# Designing a nanobody against a Kiloniella response regulator

The target is a response regulator from Kiloniella, or possibly one domain of it.

Target sequence: MADILLAEDDDNLRYYLCRALERAGHNVISASNGQEAEETLSFHRFDLVLTDVVMPEKGGLELARIARYHQPEIKIMFITGFSGILMEEKDPSFKSDIVLSKPFHLRDLIDEVNKVVL

Starting nanobody, numbered sequentially along the chain: EVQLVESGGGLVQPGGSLRLSCAASGRLSNVLFMGWFRQAPGKGRELVASIRVSVGRTYYPDSVEGRFTISRDNAKRMVYLQMNSLRAEDTAVYYCAALLRLASGKLKSYWGQGTQVTVSS

Modelled complex:
Amino acid sequence: MADILLAEDDDNLRYYLCRALERAGHNVISASNGQEAEETLSFHRFDLVLTDVVMPEKGGLELARIARYHQPEIKIMFITGFSGILMEEKDPSFKSDIVLSKPFHLRDLIDEVNKVVL
Amino acid sequence: EVQLVESGGGLVQPGGSLRLSCAASGRLSNVLFMGWFRQAPGKGRELVASIRVSVGRTYYPDSVEGRFTISRDNAKRMVYLQMNSLRAEDTAVYYCAALLRLASGKLKSYWGQGTQVTVSS
């Protein structure tokens, strides 16, 4: 069981991911954009940030930097349909982060989350 | 609209104790977190205690762990911060804050006006 911050701007995907992670036994707080996610991080400690790379207000890369500022050991997992954005990123702190490409099977997401937080 | 009003600040000697109170009013549905933050002059605002309302899980940064305790009285719509073993570096304006999920699905934070705590010999 882990405390997960889920940042995803697609309402349907956010709902399905939140439900799936909760059924897997995790506690999830969801945010619909990077600014909401950043504000949530200021209130509490999380085990994992699961974030889309492209979002309104603040993108997932900026969110990951903010999360690590608050919690240097926090786990980061990216969801992206455009992995090229991550390949072009020069900041080496993102090289060890887990990336899950869209489209993905929900089972693969859950398995990867469990590997990271358990 | 949510309103938060802090009270209980004041002047206290090092090693002393204070209990801050936060009265909450307005439409308090779907509160995710309640918390206390502080801001010393010339410094950024920092979290000192929070509680995840749904499960009652608390969090404290290392700087106050073991000295500060957040608590709630749901019937009175009150949030408290018990501060023990106070130090000069705890001197700051303390703010009560809440993070809610609105009916629209958006997250919104609400903040009190702050109450001054001064720790001085």

Every structure and binding outcome here comes from computation rather than experiment.

## Round 1: L99->I

After L99->I in CDR3, is the binder predicted to attach better than the starting design, our first template?

Result: No, it is predicted to attach less well.

Both side chains rest against E39, T40 and F43 on a target helix. The binder's F33 gains contact with target T40, but its S50 loses a hydrogen bond to target H44, and its S109 leaves F43. Isoleucine branches closer to the backbone, which may unsettle these neighbours. L99 stays.

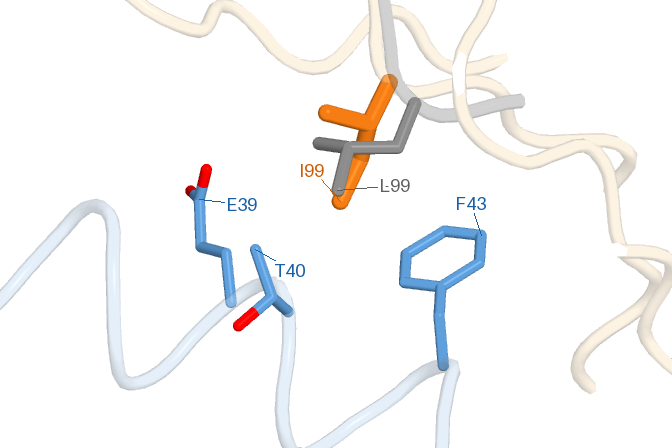
L99->I beside target E39, T40 and F43, with the old side chain gray, the new one orange and target residues blue. Throughout, dashed lines are the polar contacts of just the one model drawn; the text follows the consensus of the predictions, so the two can differ.

## Round 2: F33->H, T58->D and L107->S

Consider F33->H, T58->D and L107->S. Do they raise, lower or preserve predicted binding?

Result: They lower it sharply in the prediction.

In the template, F33 in CDR1 lies against target I29, F43 and H44, and T58 in CDR2 grazes H44. L107 in CDR3 contacts target E36 and hydrogen-bonds to it through its backbone. The variant cannot be placed reliably. Losing two hydrophobic side chains may hurt, but no single change can be blamed.

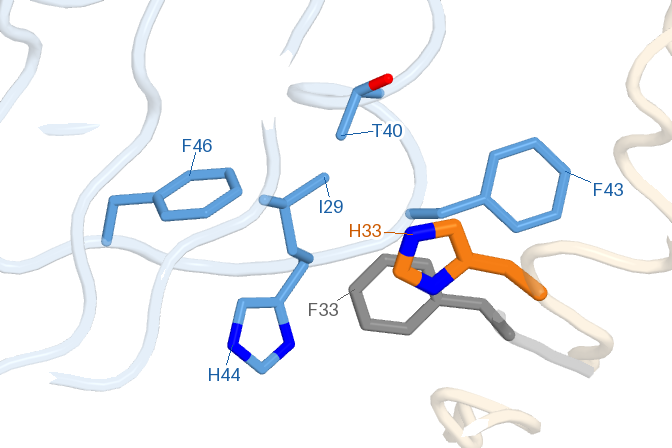
F33->H with target I29, T40, F43, H44 and F46.

## Round 3: L99->S

Would L99->S tighten or loosen the modelled grip?

Result: It is predicted to loosen it greatly.

Leucine covers target E39, T40 and F43, whereas the serine variant finds no dependable binding position. A small polar side chain probably leaves this stretch of helix poorly covered. We keep leucine.

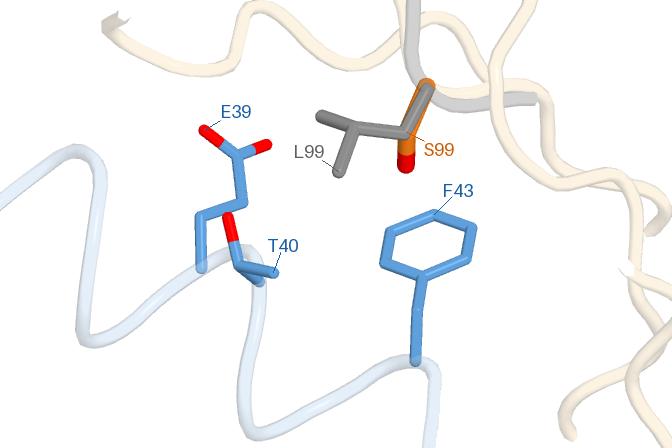
L99->S overlaid on the template's pose, with target E39, T40 and F43.

## Round 4: S50->G

Relative to the template, is the S50->G variant a tighter or looser predicted binder?

Result: Much looser, by prediction.

S50 in CDR2 hydrogen-bonds to target H44 and to the backbone of target F43, where the helix gives way to a loop. Glycine has no hydroxyl and makes no lasting contact. Those bonds appear to be an anchor, so S50 stays.

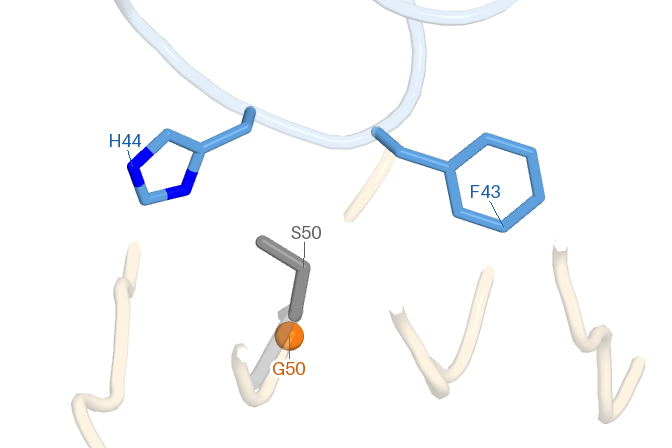
S50->G beside target F43 and H44.

## Round 5: R52->L

Does the binder attach better in the model after R52->L?

Result: Yes, it is predicted to attach better.

R52 in CDR2 forms a salt bridge with target D3 and leans on target I29. Leucine gives up the bridge, keeps I29 and adds target H44. The binder's S54 gains a hydrogen bond to target N27, while its R57, already paired with D3, now nestles against it too. One arginine may be enough for D3, leaving position 52 better used for hydrophobic contact. This variant becomes the template.

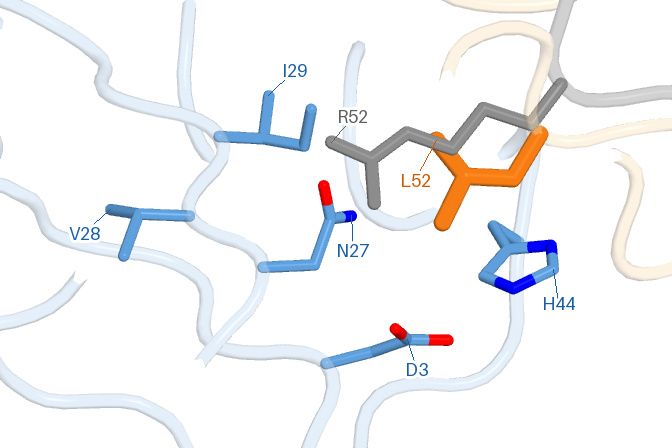
R52->L with target D3, N27, V28, I29 and H44.

## Round 6: S54->A

Take S54->A in CDR2. Does predicted binding rise, fall or hold?

Result: It holds, at about the same computed level.

Alanine cannot make serine's hydrogen bond to target N27 and only brushes that residue. The bond seems dispensable, perhaps because water can replace it. The template is unchanged.

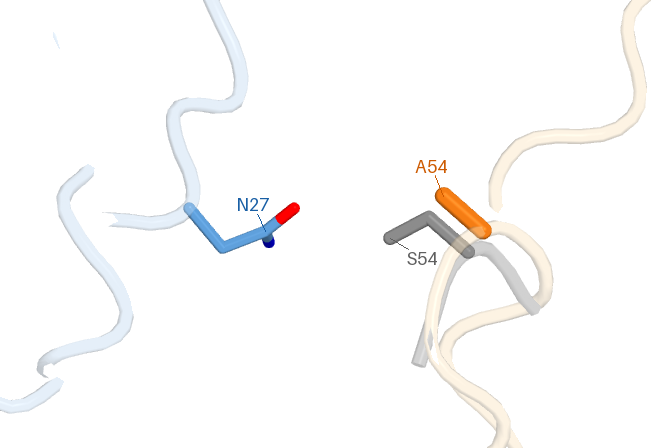
S54->A beside target N27.

## Round 7: L32->W, F33->Q and L99->E

Would L32->W, F33->Q and L99->E tighten or loosen the predicted grip?

Result: They are expected to loosen it severely.

The template's L32 in CDR1 just reaches target I29, its F33 contacts I29, F43, H44 and F46, and its L99 lies on the helix. No trustworthy complex emerges for the variant. Polar groups around target F43 and a negative charge near target E39 are plausible causes, though we cannot separate them from the bulky tryptophan.

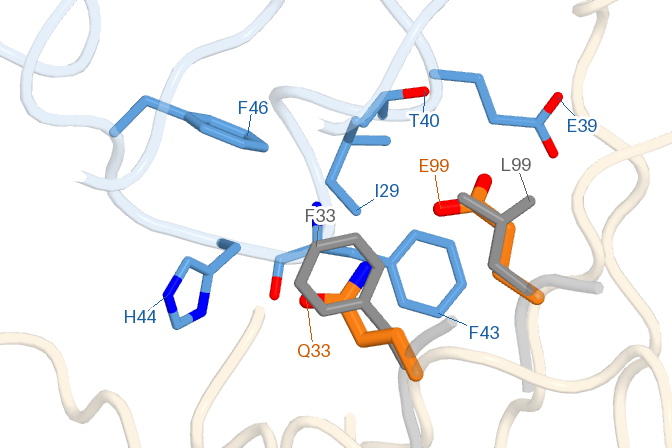
F33->Q and L99->E overlaid on the template's pose, with target I29, E39, T40, F43, H44 and F46.

## Round 8: A98->V

Is the A98->V variant predicted to bind more tightly or more loosely than the template?

Result: Neither; predicted affinity roughly matches.

At this CDR3 position, both alanine and valine only skim target F43, so the added bulk finds little to do. The binder's R101 loses one hydrogen bond to target S30 without evident cost. We keep A98.

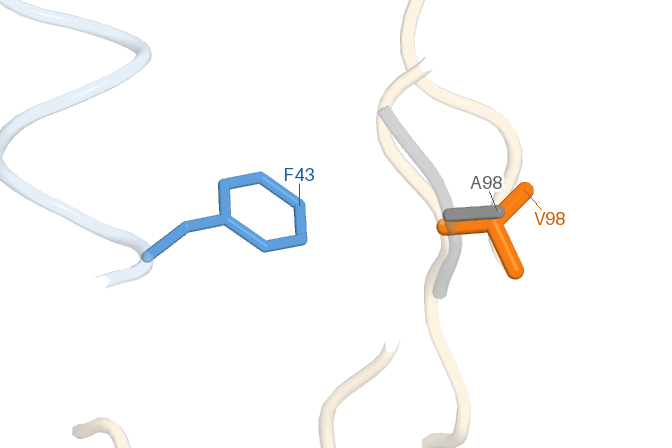
A98->V near target F43.

## Round 9: F33->Y, R57->Y and Y59->L

After F33->Y, R57->Y and Y59->L, should we expect the binder to attach better?

Result: No, it is predicted to attach far less well.

These changes add a hydroxyl to the ring beside target I29 and F43, remove the remaining salt bridge to target D3, and replace the CDR2 tyrosine resting on target R45. The variant's placement is uncertain, and any of the three could contribute.

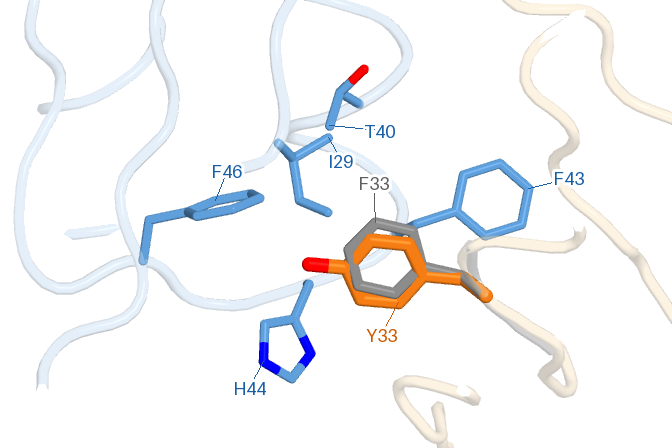
F33->Y overlaid on the template's pose, with target I29, T40, F43, H44 and F46.

## Round 10: S50->D

Consider S50->D. Does it raise, lower or preserve modelled binding?

Result: It lowers predicted binding substantially.

Serine bonds to target H44 and the F43 backbone; with aspartate, no convincing complex forms. Aspartate is larger, charged and normally unable to donate a hydrogen bond. Together with the glycine result, this suggests the site needs a small, neutral hydroxyl.

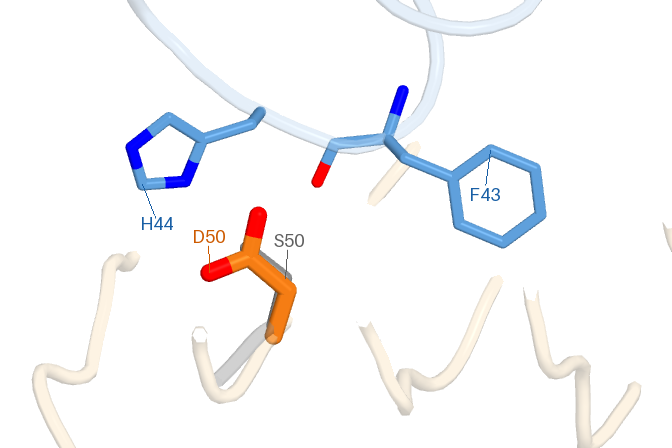
S50->D beside target F43 and H44.

## Round 11: V55->L

Would V55->L in CDR2 tighten or loosen the computed grip?

Result: Neither, likely; the prediction hardly moves.

Leucine settles against target N27, which valine scarcely reaches. However, the binder's L52 loses target I29 and H44, and its S54 loses the bond to N27. Gains and losses may cancel. V55 stays.

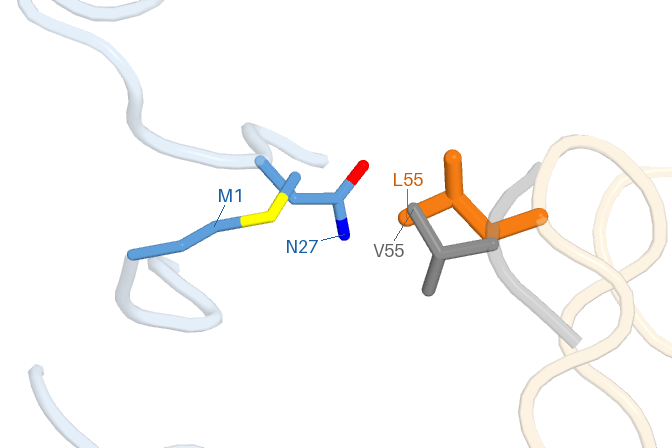
V55->L with target M1 and N27.

## Round 12: S54->A, T58->L and K106->H

Relative to the template, do S54->A, T58->L and K106->H make a tighter or looser predicted binder?

Result: Tighter, according to the prediction.

In CDR3, H106 hydrogen-bonds to target E36, which lysine hardly touches. A54 gives up the bond to target N27, and position 58 has no stable target contact before or after. S54->A alone makes little difference, so the histidine bond is an attractive explanation, but an indirect effect of L58 remains possible. All three changes enter the template.

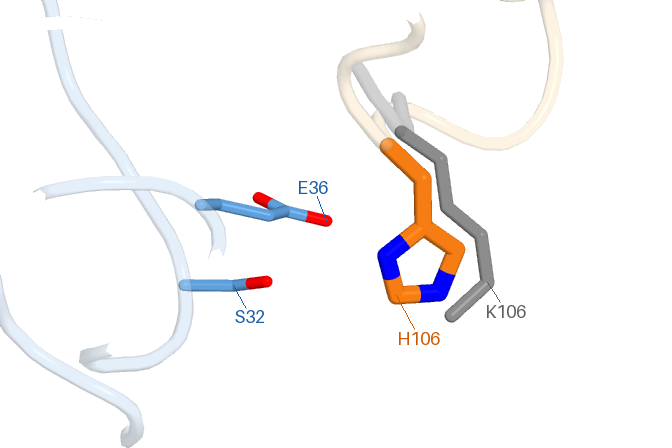
K106->H with target S32 and E36.

## Round 13: L99->I

On this template, is the binder predicted to attach better after L99->I?

Result: No, predicted attachment is about as before.

Isoleucine again preserves contact with target E39, T40 and F43. The binder's F33 trades target F46 for T40 and its S109 leaves F43, while its V55 and H106 settle against target N27 and E36. Unlike in round 1, S50 loses no bond, which may explain the milder outcome. L99 stays.

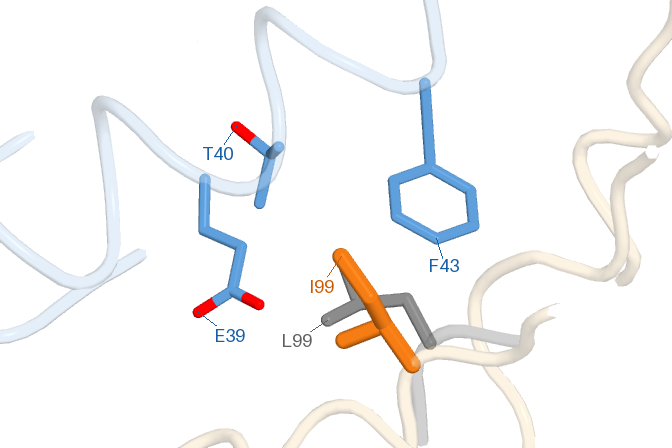
L99->I beside target E39, T40 and F43.

## Round 14: F33->Y, L99->M and S109->R

Now take F33->Y, L99->M and S109->R. Does predicted binding rise, fall or hold?

Result: It falls steeply in the model.

All three binder positions touch target F43 in the template, and S109 in CDR3 also hydrogen-bonds to target E39. The variant has no reliable placement. Arginine could in principle pair with E39, but three larger or longer side chains may crowd F43.

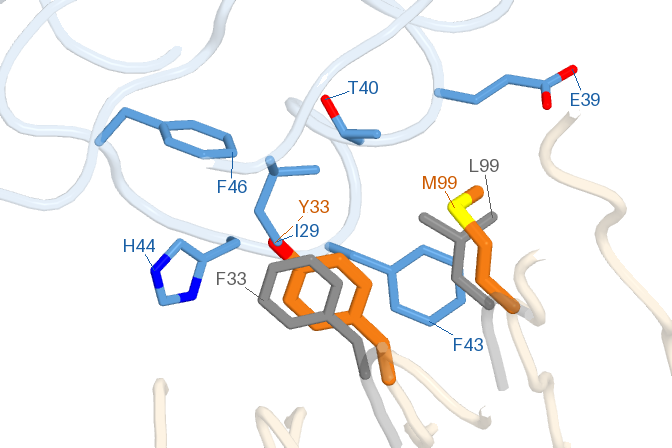
F33->Y and L99->M with target I29, E39, T40, F43, H44 and F46.

## Round 15: A97->N, A98->V and R101->L

Would A97->N, A98->V and R101->L, all in CDR3, tighten or loosen the modelled grip?

Result: They are predicted to loosen it considerably.

The template's A97 sits against target F43, and its R101 hydrogen-bonds to target S30, including the backbone. The variant's position is unresolved. Since A98->V is tolerated on an earlier template, suspicion falls on the polar asparagine beside F43, on leucine's inability to make arginine's bonds, or on both.

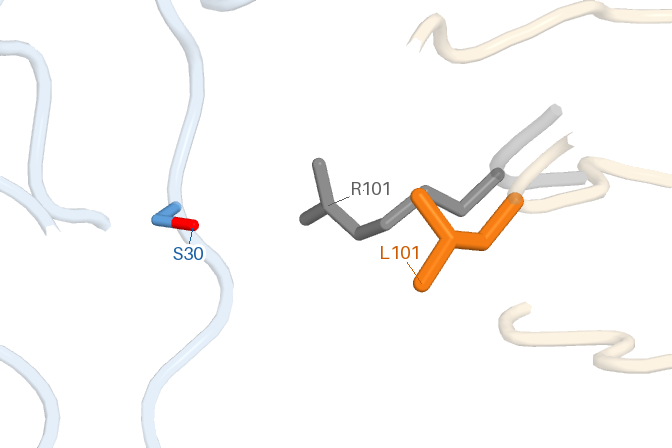
R101->L overlaid on the template's pose, with target S30.

## Round 16: F33->Y

Is the variant with F33->Y alone a tighter or looser predicted binder than the template?

Result: Far looser, as computed.

Tyrosine keeps target F43 and H44 but loses I29 and F46. The binder's R57 lies less closely against target D3 and its L99 leaves E39, although its H106 gains a bond to target S32. The hydroxyl probably fits poorly in this largely hydrophobic spot, and may contribute to the outcomes of rounds 9 and 14.

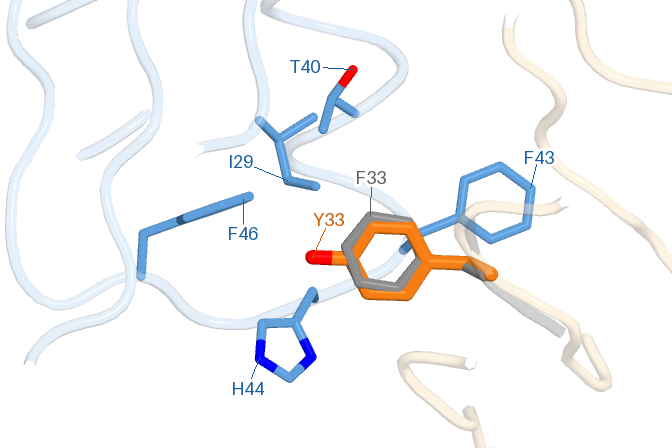
F33->Y with target I29, T40, F43, H44 and F46.

## Round 17: F33->I

After F33->I, does the modelled binder attach better?

Result: Yes, attachment is predicted to improve.

Isoleucine retains target I29 and F43 while giving up H44 and F46. The binder's L52 and V55 gain contact with target D3 and N27 respectively, and its L99 loses E39. A smaller hydrophobic side chain may let CDR2 sit more snugly. I33 joins the template.

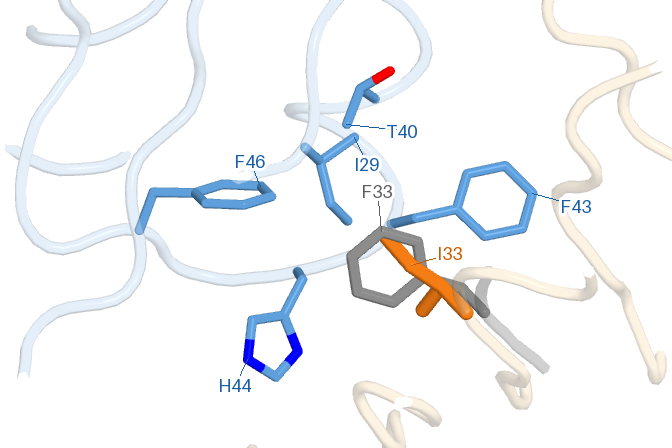
F33->I with target I29, T40, F43, H44 and F46.

## Round 18: I33->L, Y59->H and S109->G

Consider I33->L, Y59->H and S109->G. Do they raise, lower or preserve predicted binding?

Result: They lower it in the prediction.

L33 keeps target I29 and F43 and adds H44, H59 still rests on target R45, and the binder's L99 regains E39. Glycine, however, loses serine's hydrogen bond to target E39 and its contact with F43. That is the most visible loss, though the changes are not tested separately. The template stands.

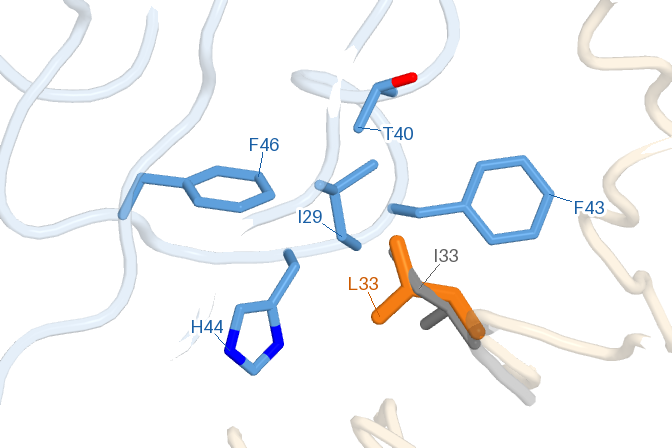
I33->L with target I29, T40, F43, H44 and F46.

## The resulting design

The best design comes from round 17 and carries F33->I, R52->L, S54->A, T58->L and K106->H. It is predicted to bind far better than the start, with a confidently modelled interface.

Final sequence: EVQLVESGGGLVQPGGSLRLSCAASGRLSNVLIMGWFRQAPGKGRELVASILVAVGRLYYPDSVEGRFTISRDNAKRMVYLQMNSLRAEDTAVYYCAALLRLASGHLKSYWGQGTQVTVSS

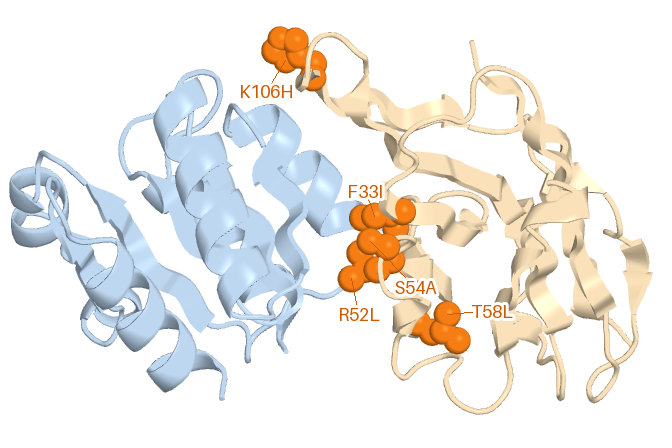
The whole final complex, with the target pale blue, the binder pale orange and side chains that differ from the start as orange spheres.

## What this target wants from a binder

The predictions favor a close, mostly hydrophobic enclosure of target F43, built from the binder's I33, A97, L99 and S109 and its framework residues F37, L47 and W111. Position 33 does best with isoleucine, which also reaches target I29. Position 99 favors leucine, with isoleucine tolerated on one template, and position 52 favors leucine over arginine.

Among polar contacts, the clearest predicted need is serine at binder position 50, bonding to target H44 and the F43 backbone. The favored design also pairs binder R57 with target D3, Y59 with R45, R101 with S30, H106 and L107 with E36, and S109 with E39, although these positions are only changed in combination. Binder positions 54, 55 and 98 tolerate the modest substitutions tried.

The predictions argue against tyrosine at binder position 33, serine at 99, and glycine or aspartate at 50. Less directly, they discourage adding polar or bulky groups around target F43.